Student: The target is a cyclophilin-like domain-containing protein from Sphingobacterium: MKLKITKGDKVITAILYENPTTKDFIAQLPLNVDMEDFAGKEKIFYPPKKLSTTERKAVSDPKIGDINVYAPWGNIAIFYGSYSGSRDLIRIGKITEGMDVINVTGTVKNVYFELLEQ

The starting nanobody is: QVQLQESGGGLVQAGGSLRLSCAVSGSLSGLLAVGWYRQAPGKQREFVASIADDGYTDYRDSVKGRFTISRDNAKNTVYLQMNSLKPEDTAVYYCNAYVLDRYGGPRLEQYWGQGTQVTVSS

Here is the predicted structure of the unmutated complex.
């Protein structure tokens, strides 16, 4: 499954993994959100409805481009910096193109998330 | 709803230490994380360290092993212990808090202190 993320004229593409958490996220698409910067390493937002966290496992060393859910808070996190050590994350996808749109300081406003049809 | 007051900045020679404090007051409901950012003249504000509500700590790579973030819940105060200071650590240091506001649906809000100057002389 593929995700299209749009900011103005700029397009980001990602792949989505198959699991209960990702299914709950997809069921809420399309979304328009503001993404907040966290720790200079993540852009985060909260979907309108809570996501399942039943399949959570420690994710070692989240990588640039990863799309995860942070289970304790329930937010979507798109990583543009790396962490060392384990985090309580659920993997839902990975950015394949357009990472430079995310790799900016501060809030990214009016970001549109939609599922791509195959 | 959240107010942040920094203290502990000053002038110190390279290799020295300082401890910054951030007193957190106001409505603490929904407080997710408290941390430190810094900004040197002519540069963008950059992340330094954070401590989350579950105790998870994170650091900018260039300060790992030299800086330690900690929290005193009884005093609602977050500390940044800065050791082995270098001239490149010179900046205004800002306390920052992330709060989840649930009114009208979930929304992440940020609060900032006024900043405290740290100057490391060579």
């Amino acid at each position: 499954m593929k995700l299209k993320i749009t900011k103005g004229d700029k397009v980001i593409t990602a792949i989505l993994y198959e699991n209960p958490t990702t299914k709950d996220f997809i069921a809420q698409l399309p979304l328009n959100v503001d993404m907040e910067d966290f720790a200079g390493k993540e852009k985060i937002f909260y979907p309108p409805k809570k996501l399942s966290t039943t399949e959570r496992k420690a994710v070692s060393d989240p990588k640039i481009g990863d799309i995860n859910v942070y289970a304790p808070w329930g937010n979507i996190a798109i990583f543009y910096g790396s962490y060392s050590g384990s985090r309580d994350l659920i993997r839902i996808g990975k950015i394949t193109e357009g990472m430079d749109v995310i790799n900016v300081t501060g809030t990214v406003k009016n970001v549109y998330f939609e599922l791509l049809e195959q | 709803q959240v107010q942040l007051q920094e203290s502990g900045g000053g002038l110190v020679q390279a290799g020295g230490s300082l401890r910054l404090s951030c007193a957190v007051s106001g409505s603490l409901s929904g407080l997710l994380a408290v941390g430190w950012y810094r900004q040197a003249p002519g540069k963008q504000r950059e992340f330094v360290a954070s401590i989350a509500d579950d105790g998870y700590t994170d650091y900018r790579d260039s300060v790992k092993g030299r800086f330690t973030i900690s929290r005193d819940n009884a005093k609602n105060t977050v500390y940044l212990q800065m050791n082995s200071l270098k001239p490149e650590d010179t900046a205004v240091y800002y306390c920052n808090a992330y709060v989840l506001d649930r009114y009208g649906g979930p929304r992440l809000e940020q609060y900032w202190g006024q900043g405290t100057q740290v100057t490391v002389s060579s």

Tutor: All structures and binding effects discussed here are computed predictions, not measurements.

Student: Numbering each chain sequentially, what does p.Tyr98Pro in the binder's CDR3 do?

Tutor: Tyr98 lies against target Asp37 and Phe38 and hydrogen-bonds to the Asp37 backbone. The variant is predicted to bind far worse, so the starting design remains the running best. No reliable pose emerges. Proline probably gives up too much packing and may distort the binder's backbone.

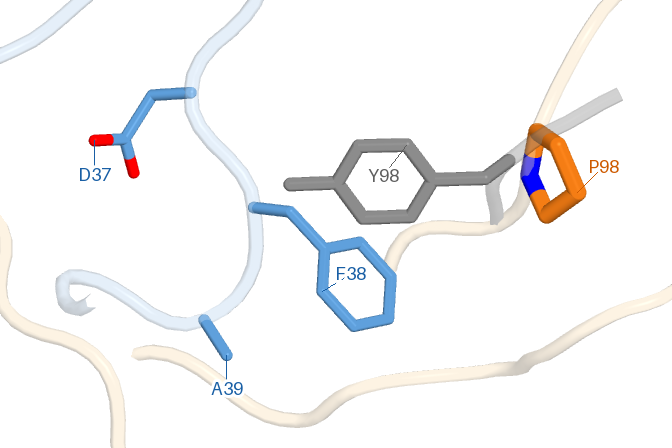
The p.Tyr98Pro swap is overlaid on the earlier pose, with the old side chain gray, the new one orange, and target Asp37, Phe38 and Ala39 blue. Each close-up shows one of several predicted models, with close polar atoms joined by dashes; the discussion ignores those that don't recur across predictions.

Student: What about p.Asp58Pro in CDR2?

Tutor: Asp58 forms a salt bridge with target Lys41, and both touches and hydrogen-bonds to target Tyr83. This design is predicted to bind better and becomes the running best. Pro58 rests on target Phe38 and Ala39, suggesting that a nonpolar ring suits this patch. Binder Asp61 takes over the salt bridge, Ala52 reaches target Trp73, and Tyr56 hydrogen-bonds to target Arg87, though binder Tyr37 loses its bond to the target's Ala39 backbone.

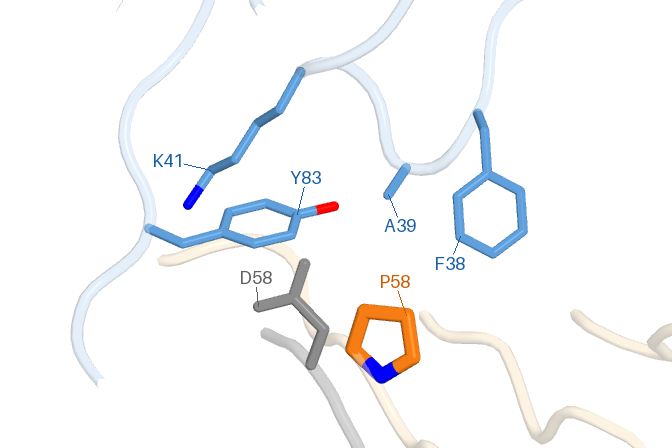
The p.Asp58Pro swap appears with target Phe38, Ala39, Lys41 and Tyr83.

Student: How do p.Tyr98Leu and p.Gln110Arg fare together?

Tutor: In CDR3, Tyr98 contacts target Phe38 and the Asp37 backbone, while Gln110 hydrogen-bonds to target Glu36. The pair is predicted to bind much worse and is dropped. Without a dependable pose, the cause is unclear. Arginine's charge complements glutamate, but its longer side chain may not fit here.

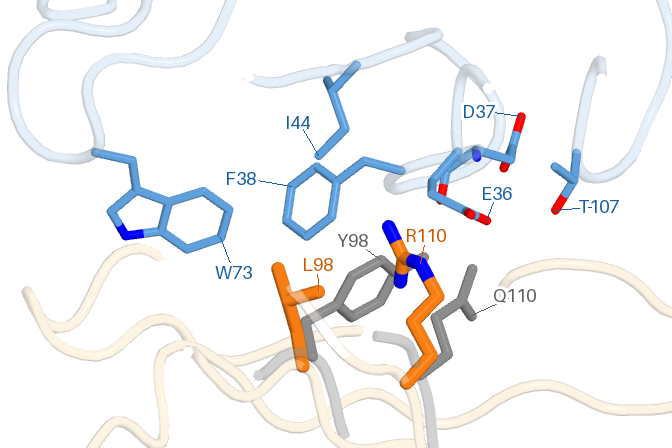
Overlaid on the earlier pose, p.Gln110Arg and p.Tyr98Leu appear with target Glu36, Asp37, Phe38 and Trp73.

Student: The next round combines p.Ala52Ser, p.Asp53Asn and p.Tyr98Leu. What happens?

Tutor: In CDR2, Ala52 touches target Trp73 and Asp53 hydrogen-bonds to it. Tyr98 still meets target Asp37 and Phe38. Predicted to bind better, this combination becomes the running best. Ser52 and Asn53 keep those Trp73 contacts, though binder Ala33 loses its own. Leu98 gives up the backbone bond but nestles against both target Phe38 and Trp73. Leucine plausibly suits that aromatic surface, although no single swap can take the credit. Its presence here also casts suspicion on Arg110 in the previous round.

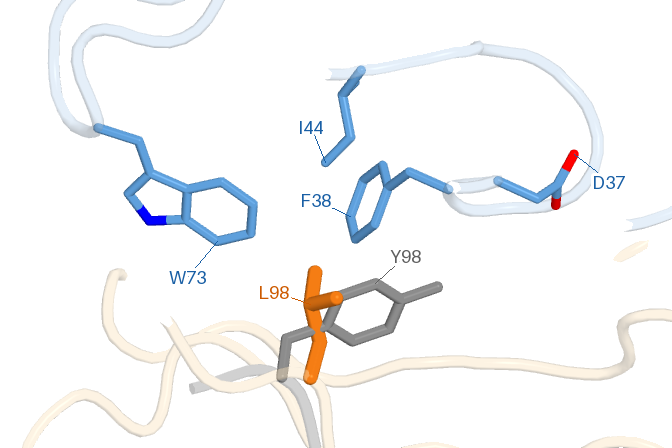
The p.Tyr98Leu swap is shown with target Asp37, Phe38, Ile44 and Trp73.

Student: And p.Pro58Asp with p.Leu98Ile?

Tutor: Pro58 sits against target Ala39, and Leu98 against target Phe38 and Trp73. The variant is predicted to bind far worse, so neither swap stays. It has no convincing pose. Restoring aspartate undoes an earlier gain, and isoleucine's branch near the backbone may fit poorly, but the effects cannot be separated.

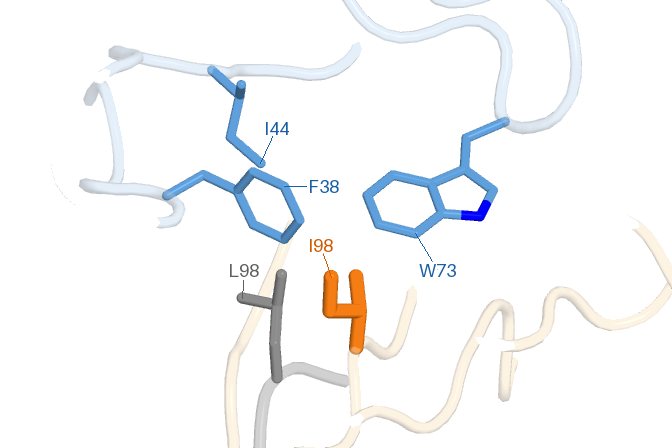
Target Phe38, Ile44 and Trp73 are drawn around p.Leu98Ile.

Student: What comes of p.Asp54Glu, p.Tyr59Ile and p.Leu98Met?

Tutor: In CDR2, Asp54 hydrogen-bonds to target Tyr70 and Tyr59 grazes target Lys41. Leu98 spans target Phe38 and Trp73. This trio is predicted to bind much worse and is discarded. Glu54 touches target Pro72 instead of bonding to Tyr70, Ile59 makes no lasting contact, and Met98 keeps only Phe38. Binder Tyr56 also stops packing against target Arg87. The longer side chains at 54 and 98 may have similar chemistry but unsuitable geometry.

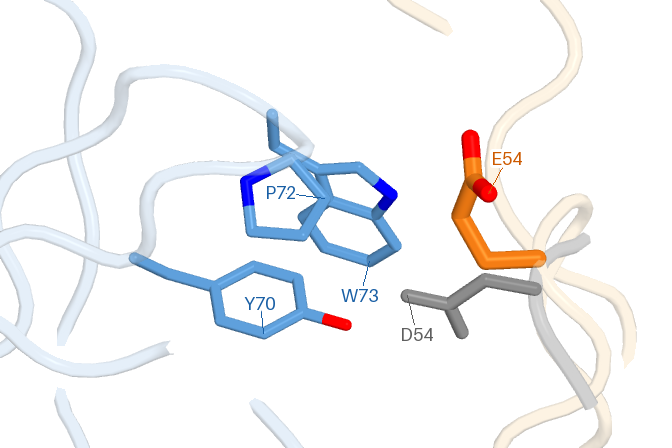
The p.Asp54Glu swap appears with target Tyr70, Pro72 and Trp73.

Student: How about p.Leu98Val with p.Pro106Trp, both in CDR3?

Tutor: Leu98 covers target Phe38 and Trp73, while Pro106 lies on target Tyr46 and Pro48. With these swaps the nanobody is predicted to bind far worse, and the running best stands. It cannot be placed reliably. Valine may be too short to span both rings, or tryptophan too bulky for proline's place.

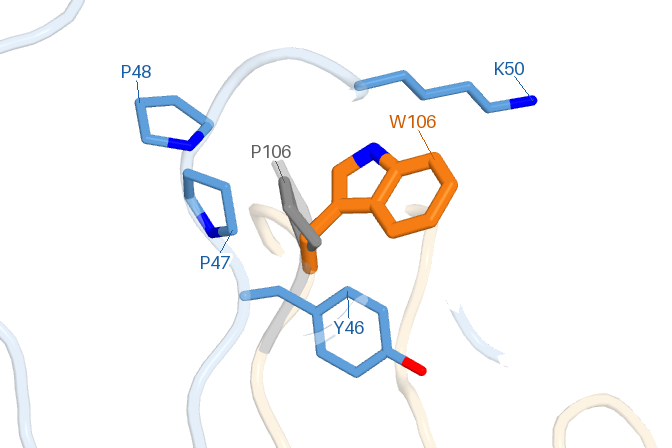
The p.Pro106Trp swap is shown beside target Tyr46, Pro47, Pro48 and Lys50.

Student: What follows from p.Leu32Trp, p.Ser52Ile and p.Asn53Ser?

Tutor: All three old residues meet target Trp73, with CDR1's Leu32 and CDR2's Ser52 packing against it and Asn53 forming a hydrogen bond. The design is predicted to bind much worse and is set aside. No trustworthy pose results. Two larger side chains could crowd that tryptophan, while serine may fall short of the bond.

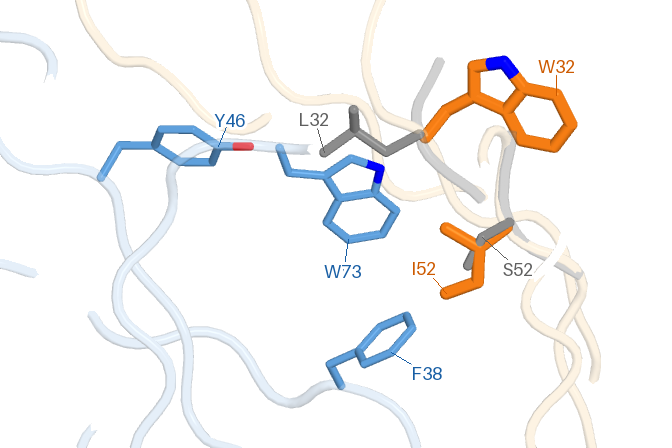
Laid onto the earlier pose, p.Ser52Ile and p.Leu32Trp appear with target Phe38, Tyr46 and Trp73.

Student: And the round with p.Pro106Tyr and p.Gln110Ala?

Tutor: Pro106 rests on target Tyr46 and Pro48, and Gln110 bonds to target Glu36. This pair is also predicted to bind far worse and is not kept. The pose is uncertain. Alanine cannot make glutamine's side-chain hydrogen bond, and losing proline may loosen the loop, so either could contribute.

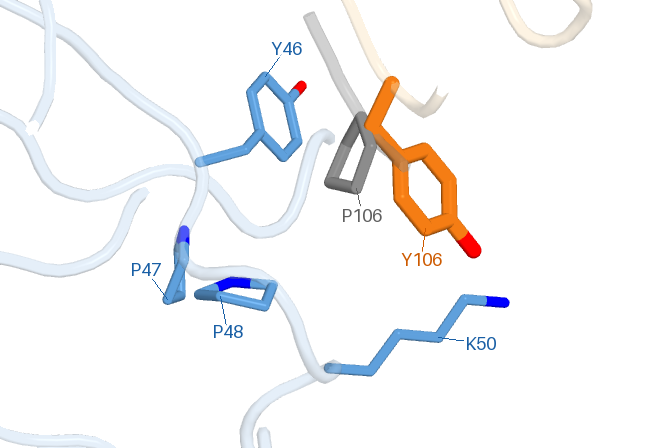
The p.Pro106Tyr swap is overlaid on the earlier pose near target Tyr46, Pro47, Pro48 and Lys50.

Student: What do p.Tyr56Phe and p.Glu109Tyr do?

Tutor: Tyr56 in CDR2 lies against target Phe38, Tyr83 and Arg87, whereas Glu109 in CDR3 has no stable target contact. The result is predicted to bind better, and both swaps enter the running best. Phe56 keeps the same partners, so the hydroxyl seems dispensable. Tyr109 makes no steady contact either, but neighboring Gln110 gains a hydrogen bond to the target's Asp37 backbone. A subtle loop adjustment is possible, though neither swap is tested alone.

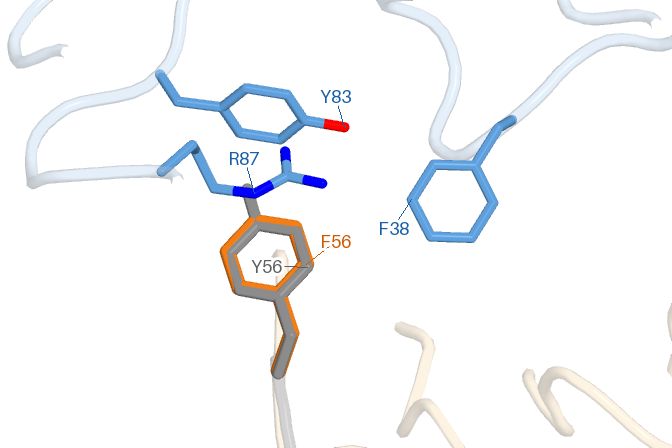
Target Phe38, Tyr83 and Arg87 are drawn around p.Tyr56Phe.

Student: What about p.Asn53Ser with p.Leu108Val?

Tutor: Asn53 bonds to target Trp73, and CDR3's Leu108 lies across target Glu36, Ile44 and Tyr46. Predicted to bind far worse, the variant is dropped. Ser53 only brushes Trp73, and Val108 no longer reaches Ile44, so both may be too short. A hydrogen bond from binder Gln44 to target Thr105 also disappears, as does a close approach between binder Arg102 and target Lys50.

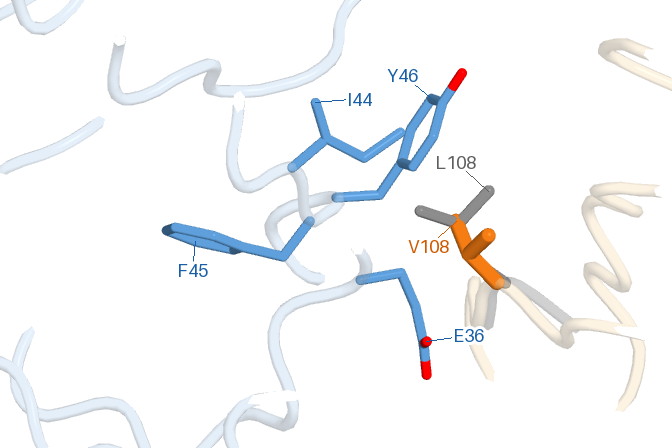
The p.Leu108Val swap appears with target Glu36, Ile44, Phe45 and Tyr46.

Student: How does p.Ser50Asp with p.Pro106Leu turn out?

Tutor: Ser50 in CDR2 just grazes target Phe38, and Pro106 sits on target Tyr46 and Pro48. The pair is predicted to bind much worse, leaving the running best unchanged. Both new residues keep the old contacts, so contacts do not explain this. Placing a negative charge beside a nonpolar ring, or losing proline's rigidity, might be costly.

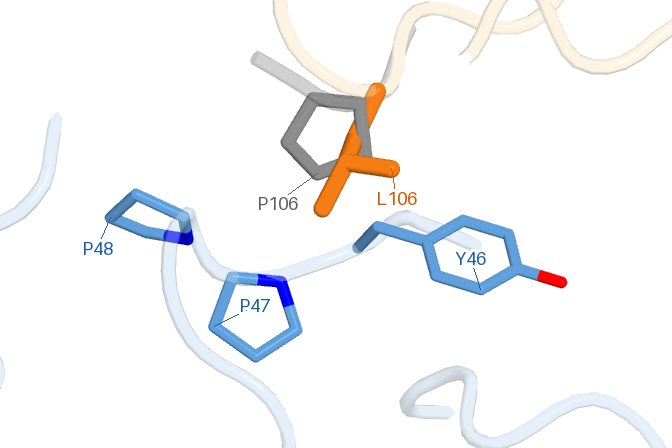
The p.Pro106Leu swap is shown with target Tyr46, Pro47 and Pro48.

Student: And p.Ser50Glu with p.Arg102His?

Tutor: Ser50 lightly touches target Phe38, while Arg102 in CDR3 sits near the likewise positive target Lys50. This design is predicted to bind far worse, and neither swap is retained. It yields no reliable pose. Histidine might ease the repulsion, but any benefit seems outweighed, perhaps by glutamate's charge near Phe38.

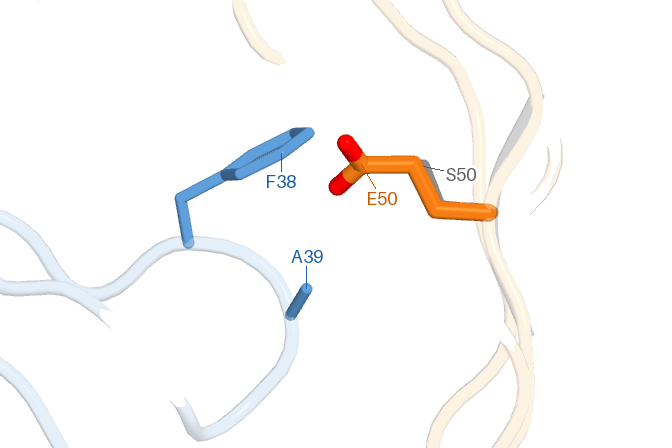
The p.Ser50Glu swap is laid onto the earlier pose beside target Phe38 and Ala39.

Student: What happens with p.Phe56Tyr and p.Leu108Ile?

Tutor: Phe56 meets target Phe38, Tyr83 and Arg87, and Leu108 meets target Glu36, Ile44 and Tyr46. The variant is predicted to bind worse, so the running best holds. Both replacements keep those partners, but binder Gln110 loses its bond to the target's Asp37 backbone. Small shape changes may alter how the nanobody sits.

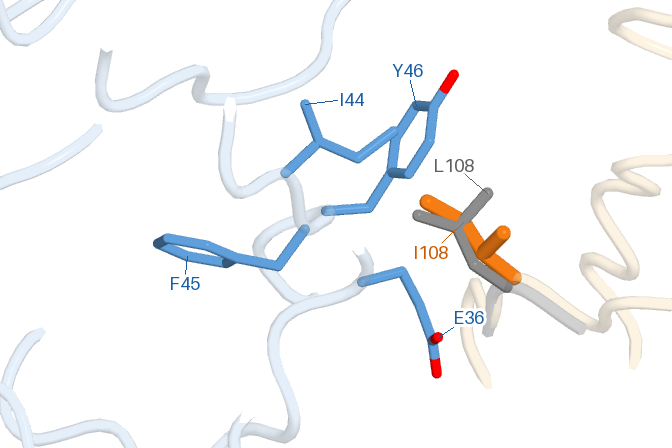
Target Glu36, Ile44, Phe45 and Tyr46 are drawn around p.Leu108Ile.

Student: How do p.Pro58Ala and p.Leu108Thr fare?

Tutor: Pro58 now touches target Phe38, Ala39 and Tyr83, while Leu108 covers target Glu36, Ile44 and Tyr46. This version is predicted to bind worse and is not carried forward. Ala58 merely skims Ala39 and Tyr83, and Thr108 misses Ile44. Binder Ala33, Tyr37 and Phe47 gain contacts with target Phe38, Thr105 and Gly40, respectively, but binder Gln44, Leu98 and Arg102 part from target Thr105, Trp73 and Lys50. The smaller side chains probably leave the hydrophobic surfaces less well covered.

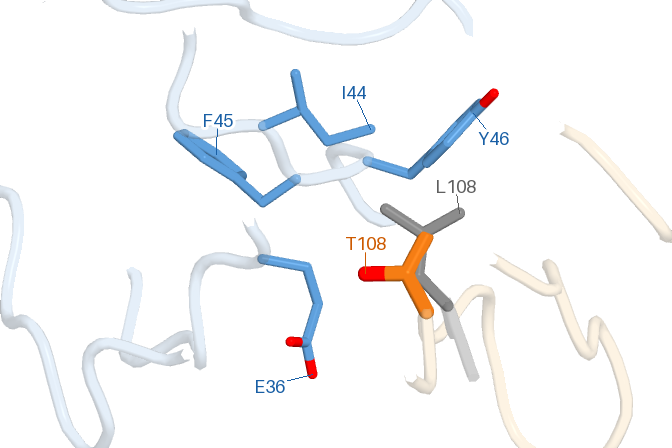
The p.Leu108Thr swap appears beside target Glu36, Ile44, Phe45 and Tyr46.

Student: What about p.Ser50Asp, p.Asn53Gly and p.Phe56Tyr?

Tutor: Ser50 grazes target Phe38, Asn53 bonds to target Trp73, and Phe56 rests on target Phe38, Tyr83 and Arg87. The combination is predicted to bind far worse and is discarded. The nanobody shifts, with Asp50 forming a salt bridge to target Lys41 and a hydrogen bond to the target's Ser82 backbone. Gly53 brushes target Ser84, while Tyr56 touches target Lys63 and Ser82 and bonds to the target's Ile64 backbone. Binder Leu98 loses both aromatic partners, and Gln44 its bond to target Thr105. The new polar contacts apparently cannot make up for those losses.

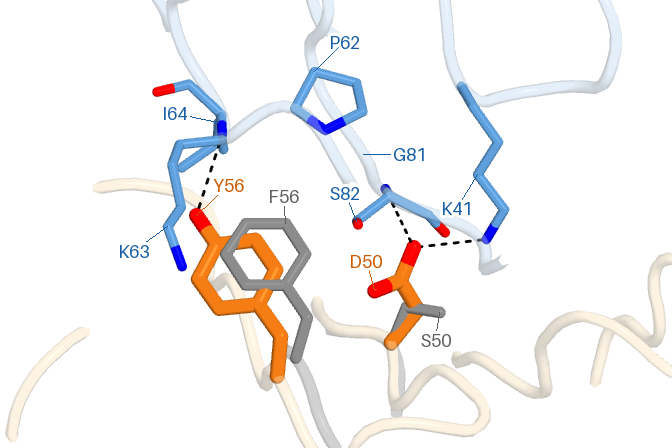
With the old binder laid onto the new pose, p.Phe56Tyr and p.Ser50Asp appear near target Lys41, Lys63, Ile64 and Ser82.

Student: Which design is best overall?

Tutor: The one carrying p.Ala52Ser, p.Asp53Asn, p.Tyr56Phe, p.Asp58Pro, p.Tyr98Leu and p.Glu109Tyr. It is predicted to bind far better than the start, with a confidently modelled interface.

Its sequence is: QVQLQESGGGLVQAGGSLRLSCAVSGSLSGLLAVGWYRQAPGKQREFVASISNDGFTPYRDSVKGRFTISRDNAKNTVYLQMNSLKPEDTAVYYCNALVLDRYGGPRLYQYWGQGTQVTVSS

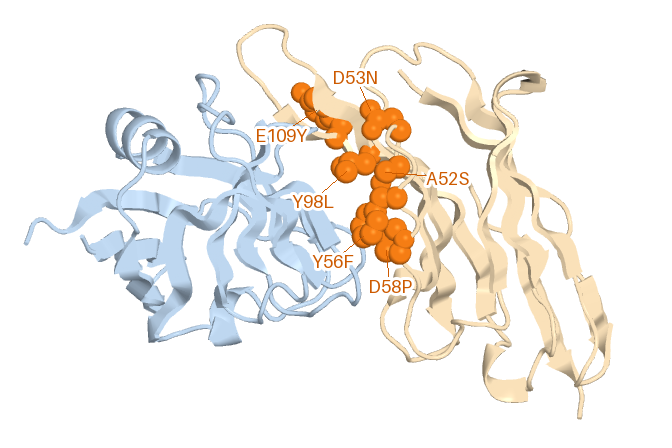
The final complex shows the target in pale blue and the binder in pale orange, with side chains that differ from the start as orange spheres.

Student: So what does this target want from a binder?

Tutor: The predictions favor closely fitted, mostly nonpolar packing around target Phe38, Trp73 and Tyr83. The binder supplies it with leucines at 32 and 98, a small residue at 52, phenylalanine at 56 and proline at 58, the only gain traced to a single swap. Binder Leu100, Pro106 and Leu108 cover a second patch around target Tyr46, with Leu108 also reaching target Ile44.

They also favor polar side chains of suitable length: binder Asn53, Asp54, Gln110 and Gln44 hydrogen-bond to target Trp73, Tyr70, Glu36 and Thr105, respectively, and binder Asp61 pairs with target Lys41.

On the binder, they disfavor proline at 98, acids at 50, extra bulk at 32, 52 or 106, shorter residues at 53 or 108, and replacing Leu98 or Gln110. Apart from the first, these cautions come from combined swaps and remain tentative for any one position.